# Reworking a helical minibinder against a MerR family regulator

The target was an Actinomycetes MerR family transcriptional regulator, or possibly one domain of it: MSITAHDISQHLGQISSEAPSGPAEVLNCAQDMPSRLDWPLSIATVAELLGVSTHTLRYYERIGLVRVQRDSSGYRSYDRTALARVNFITRLRMSDMPIRDIQRYVALVEEGDSSVPARLEILLNQRDRVRQQIADLQLSLAVIDYKVTTYGGNCSD

The starting design was a 66-residue minibinder: QKGKLSEKEYKDTKFEFEQLLIGLIIIISSAKSSSEKKLASKIFKAYKKQLRVLALLVREYEEDNQ

In silico complex, binder last:
Amino acid sequence: MSITAHDISQHLGQISSEAPSGPAEVLNCAQDMPSRLDWPLSIATVAELLGVSTHTLRYYERIGLVRVQRDSSGYRSYDRTALARVNFITRLRMSDMPIRDIQRYVALVEEGDSSVPARLEILLNQRDRVRQQIADLQLSLAVIDYKVTTYGGNCSD
Amino acid sequence: QKGKLSEKEYKDTKFEFEQLLIGLIIIISSAKSSSEKKLASKIFKAYKKQLRVLALLVREYEEDNQ
């Protein structure tokens, strides 16, 4: 079930009226959107927006994860689709998805709708890996929390 | 049009935007101790740029297709 921008705004309003100002800062960040950008974007602007290096962006292009246009001067020129693609790739990398799996996924996207089952298989495998990582970290955290409670003080829980 | 999001790309982007926004709000509102609040702030700072990029893409698509 997806949540609309309107539903999120209403949810945030309820939190902001009853909660500390911290949640309001997240809402303000999302609602205080910049003016429309001057499309297309330079590689430097994209790197700044996504919090990655220009080396990373050139690497993604070199290994086929994104196709980036060139302007009349030969400089890289990111349109909206390229930005969305690089942001998606960045998200997958944050989940520790292997570059080989991302490359295969992107190649399958170019094959069209017939490849959807193969793409789903890749994503299901990654979901299982992430679920296992979460379980492992939760067990580790429980042991650490126990030790913290035991060593950190009987009256400060 | 060339260089604009497709409807499919928009829907994917909007879903990601909503999930990131909700996740950040939950992390921040759940932080009670000083150390939890410090961690929540660090996490928010790490995702702030991505939240703004997603918000930008969603806003521009919706304004173009109102």

Binder helix 1 lay against target I8, L12, P23 and V26. Helix 2 ran past target C29, L49 and L83 toward target R36, W39 and R80, while the binder's N-terminal loop met target R80 and T81. All structures and binding effects described here were computed, not measured.

Each variant was made from the parent sequence, meaning the best design up to that point. Residues belong to the binder unless marked as the target's.

## 1. G3K

Put simply, G3K was predicted to leave the binder sticking about as tightly as before. The loop glycine had hydrogen-bonded to target R80 through its backbone. Lysine kept a backbone bond and added contact with target D79, while E63 lost its salt bridge to target R36. The change was not kept.

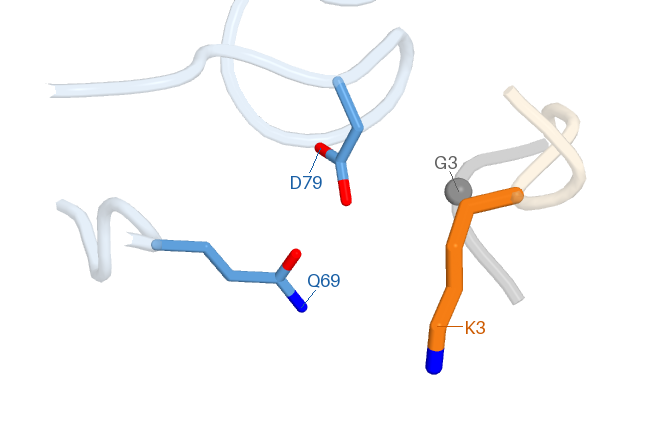
G3K beside target Q69 and D79, with the old side chain gray, the new one orange and target residues blue. In every panel, a dashed line is a polar contact in that particular model; the text follows the consensus of the predictions, so the two can differ.

## 2. R52S

The binder was changed by R52S, with no net effect on predicted binding. The helix 2 arginine had rested on target C29, whereas serine only grazed target C29 and M33. The long side chain thus seemed dispensable, though the parent sequence stayed as it was.

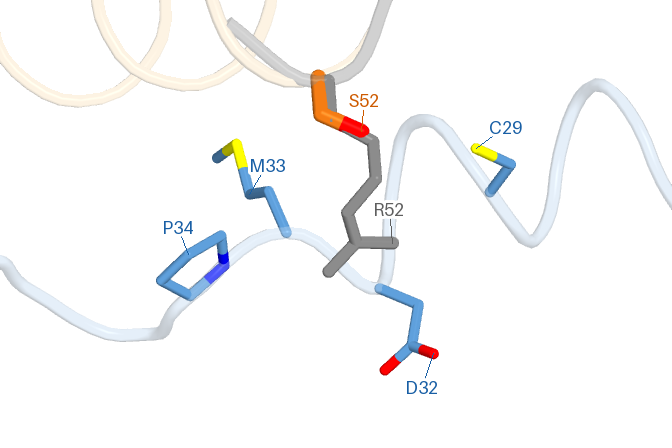
R52S with target C29, D32, M33 and P34.

## 3. K4L and V53F

Relative to the parent sequence, K4L with V53F greatly weakened the predicted association and was discarded. The loop backbone at K4 had bonded to target T81, and V53 in helix 2 had nestled among target L49, L50 and L83. The variant could not be placed reliably on the target. Phenylalanine may have overfilled that niche, but neither change was tested alone.

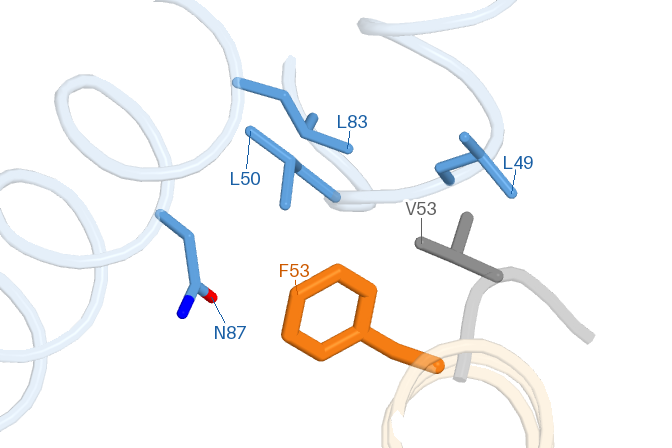
V53F among target L49, L50, L83 and N87.

## 4. E16M and E18D

For E16M with E18D, the computed call was no real difference, and neither was kept. In helix 1, methionine gave up the E16 salt bridge to target R91, and the shorter aspartate no longer reached target I3. Neither contact appeared essential.

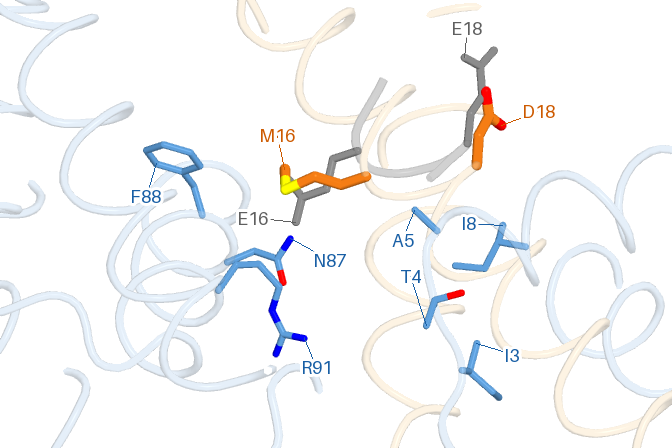
E16M and E18D with target I3, I8, N87 and R91.

## 5. L5I and L21I

For predicted binding, L5I with L21I was inconsequential, so both leucines stayed. Loop position 5 still leaned on target R80, while position 21 in helix 1 switched from target I8 to target V26. Nearby gains and losses may have cancelled: F17 and L51 left target A30, for instance, as R52 reached it.

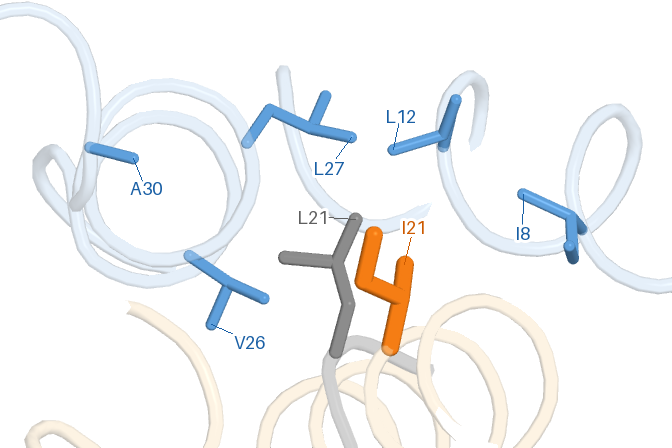
L21I near target I8, L12, V26 and A30.

## 6. L24Q and I25Q

In this binder, L24Q with I25Q did not appreciably alter modelled binding and was set aside. Both helix 1 residues had touched target V26, and I25 also met target L12. Q24 found no stable partner, and Q25 moved to target I15. The binder shifted, bringing F17 onto target G22, P23 and V26, which perhaps compensated for the lost hydrophobic contact.

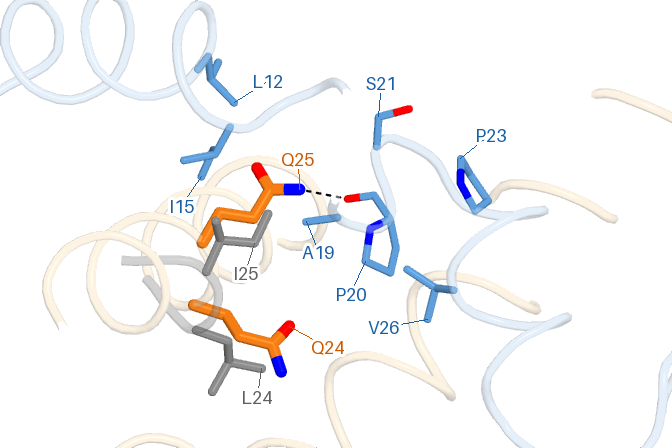
L24Q and I25Q with target L12, I15, P23 and V26.

## 7. Q50N

Put simply, Q50N was predicted to make the binder stick more tightly, and it entered the parent sequence. The helix 2 glutamine had hydrogen-bonded to target R91. Asparagine, one methylene shorter, bonded to target N87 while lying against target R91, and neighbouring K49 gained contact with target L50 and G51. The shorter amide probably suited the spacing here better.

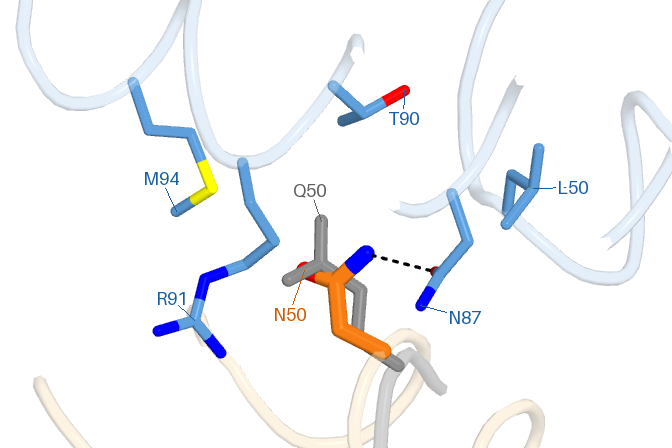
Q50N with target L50, N87, T90 and R91.

## 8. G3Q and E18K

The binder was changed by G3Q and E18K, and predicted binding suffered, so both were dropped. Glutamine behaved like the earlier lysine, keeping a backbone bond to target R80 and touching target D79. E18 had only brushed target I3, and K18 made no lasting contact. These small differences did not explain the decline.

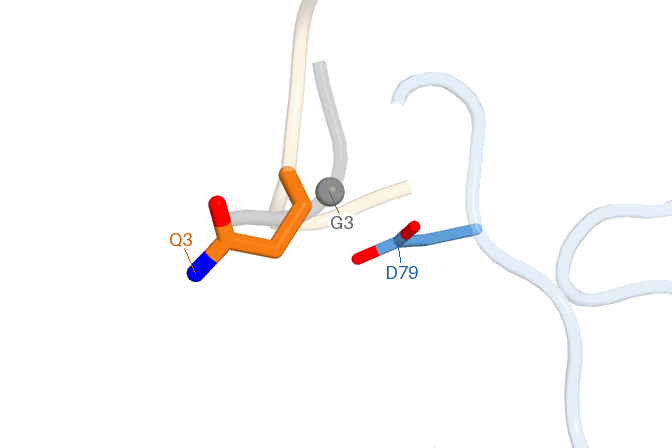
G3Q beside target D79.

## 9. K49R and E60G

Relative to the parent sequence, K49R with E60G weakened the modelled association and was not retained. In helix 2, arginine preserved lysine's hydrogen bond to the backbone of target E48. Glycine, however, gave up the E60 salt bridge to target R80, along with its hydrogen bond and packing against target W39. L57 also lost that tryptophan. Since glycine tends to destabilize helices as well, E60G was the likelier cause.

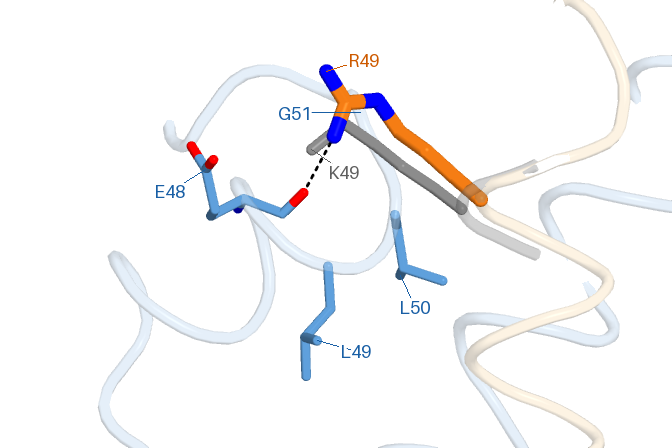
K49R alongside target E48, L49, L50 and G51.

## 10. L57F and R59M

For L57F with R59M, the computed call was far worse, and the parent sequence stood. In helix 2, L57 had fitted among target W39, R80 and A84, while R59 lay on target M33 and bonded to the backbone of target P34. No trustworthy bound arrangement emerged. Crowding by the phenyl ring was plausible, but could not be separated from the effect of R59M.

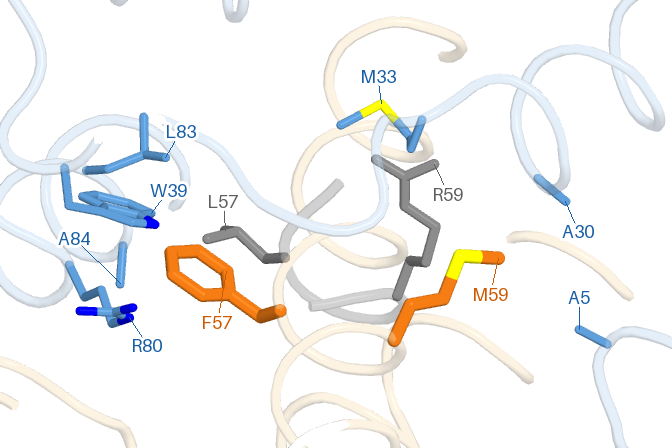
L57F and R59M with target M33, W39, R80 and A84.

## 11. K14E and R59L

For predicted binding, K14E with R59L was very harmful, and the pair was rejected. Position 14 in helix 1 had no consistent target contact before or after. Position 59 left target M33 and P34 for target P23, A24 and L27, suggesting a differently seated binder. Leucine may have favored another hydrophobic patch, although the charge reversal at 14 could also have contributed.

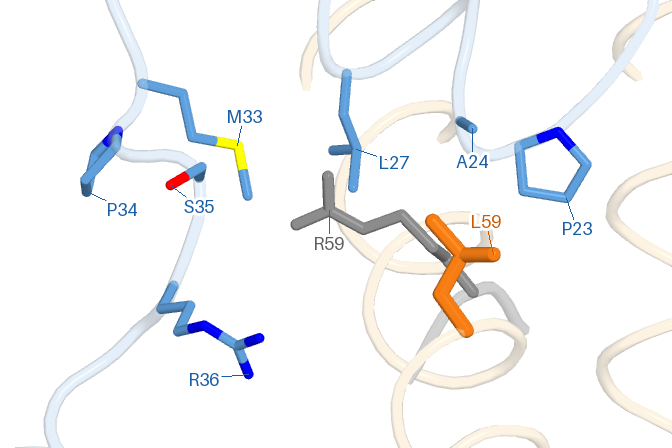
R59L with target P23, A24, L27, M33 and P34.

## 12. F44K and K49Y

In this binder, F44K with K49Y reduced predicted binding and was not carried forward. F44 in helix 2 had covered target E25, V26 and C29, whereas lysine offered only a salt bridge to target E25. Tyrosine stayed against target L50 and G51 but lost the bond to the backbone of target E48. Either loss could have outweighed the new ion pair.

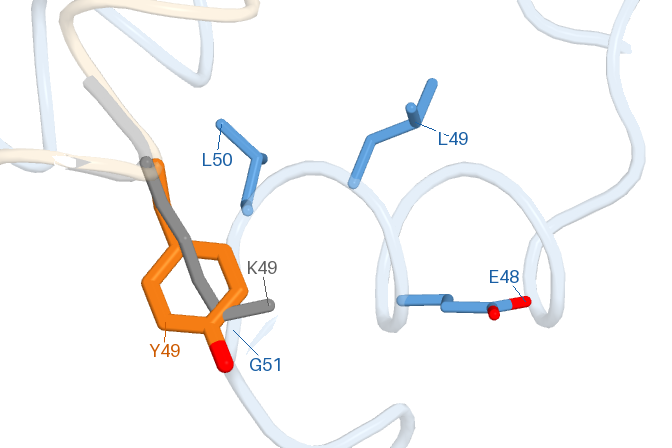
K49Y beside target E48, L49, L50 and G51.

## 13. I28V and L39T

Put simply, I28V with L39T gave tighter predicted binding, and both joined the parent sequence. Valine in helix 1 touched target G22, P23 and V26 just as isoleucine had. Position 39 in helix 2 made no persistent target contact in either form. The contacts left the gain unexplained.

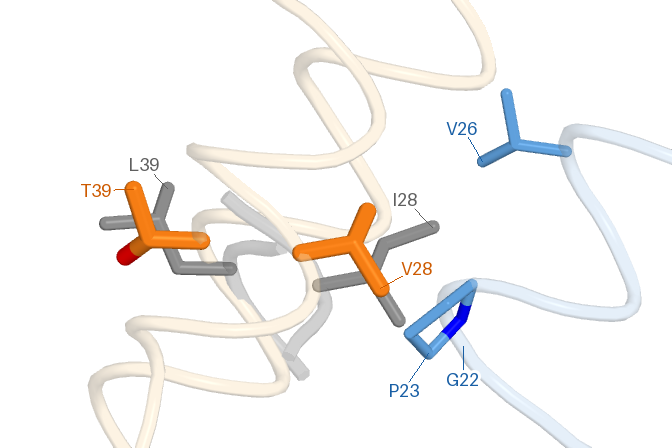
I28V and L39T, shown with target G22, P23 and V26.

## 14. K49R and R59N

The binder was changed by K49R and R59N, and predicted binding was enhanced, so both were adopted. R49 kept the bond to the backbone of target E48. R59, which in this parent bonded to the backbone of target Q31 and P34, gave way to an asparagine resting on target M33. Elsewhere, K8 gained a salt bridge to target D113 and N50 a bond to the backbone of target N87, while V53 left target L49 and L50.

The benefit may have come from this wider adjustment. The result also showed that R59 was replaceable, and strengthened the suspicion against E60G in variant 9.

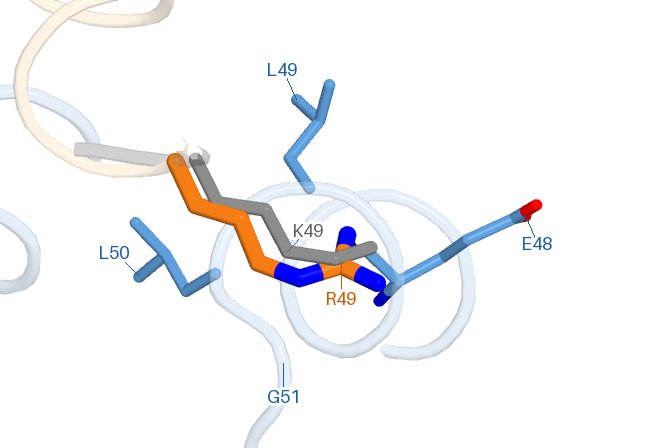
K49R with the target segment from E48 to G51.

## 15. E9D and F44W

Relative to the parent sequence, E9D with F44W weakened the predicted association and was dropped. Aspartate in helix 1 kept the hydrogen bond to target T81 but lost glutamate's packing there. Tryptophan retained target V26 and C29, left target E25, and reached target P20 and the backbone of target S16. V28 lost target P23 and K48 lost target C29, so the larger ring may have disturbed its neighbours, though it was not tested alone.

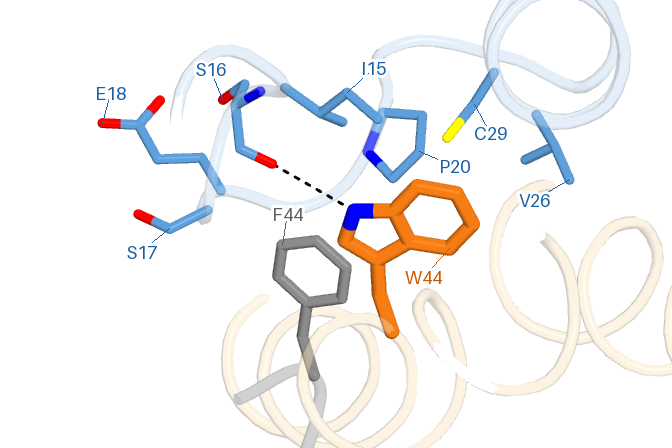
F44W with target S16, P20, V26 and C29.

## 16. T13V and E16D

For T13V with E16D, the computed call was essentially no difference, and the parent sequence was retained. In helix 1, valine skimmed target A84 as lightly as threonine had. Aspartate preserved the salt bridge to target R91 without glutamate's packing, which apparently mattered little.

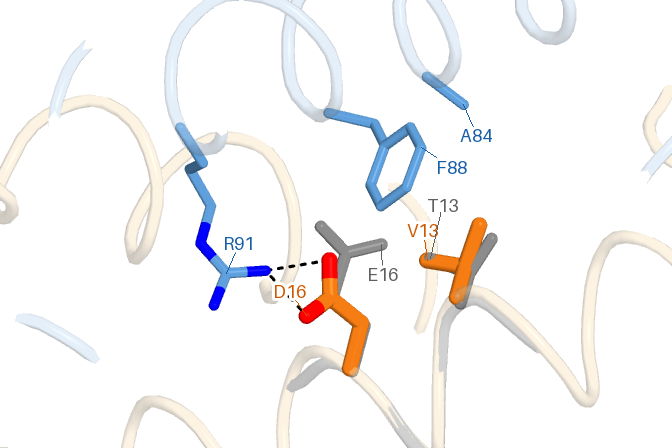
T13V and E16D near target A84, F88 and R91.

## The final design and what the target wants

The best design carried I28V, L39T, K49R, Q50N and R59N: QKGKLSEKEYKDTKFEFEQLLIGLIIIVSSAKSSSEKKTASKIFKAYKRNLRVLALLVNEYEEDNQ

It was predicted to bind far better than the starting design, with a confidently modelled interface.

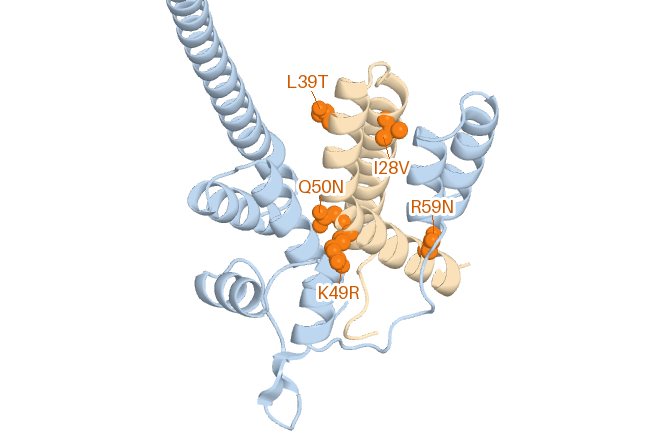
The final complex, with the target pale blue, the binder pale orange and side chains that differ from the start as orange spheres.

The predictions favored a helix 2 with hydrophobic side chains of the original size: F44 on target V26 and C29, V53 against target L83, and L57 between target W39 and A84. Polar contacts accompanied these. The clearest preference was for asparagine at 50, bonding to target N87 and T90, as this was the only gain traced to a single change. The best design also kept a long basic residue at 49 for the backbone of target E48, and glutamate at 60 for target W39 and R80. V28 with T39, and N59 with R49, were favored as pairs.

Positions 3, 5, 13, 16, 21, 24, 25 and 52 each tolerated a substitution. The predictions argued against larger aromatics at 44, 53 and 57, lysine at 44, tyrosine at 49, hydrophobic residues at 59 and glycine at 60, although each of these warnings came from a paired change and remains an inference.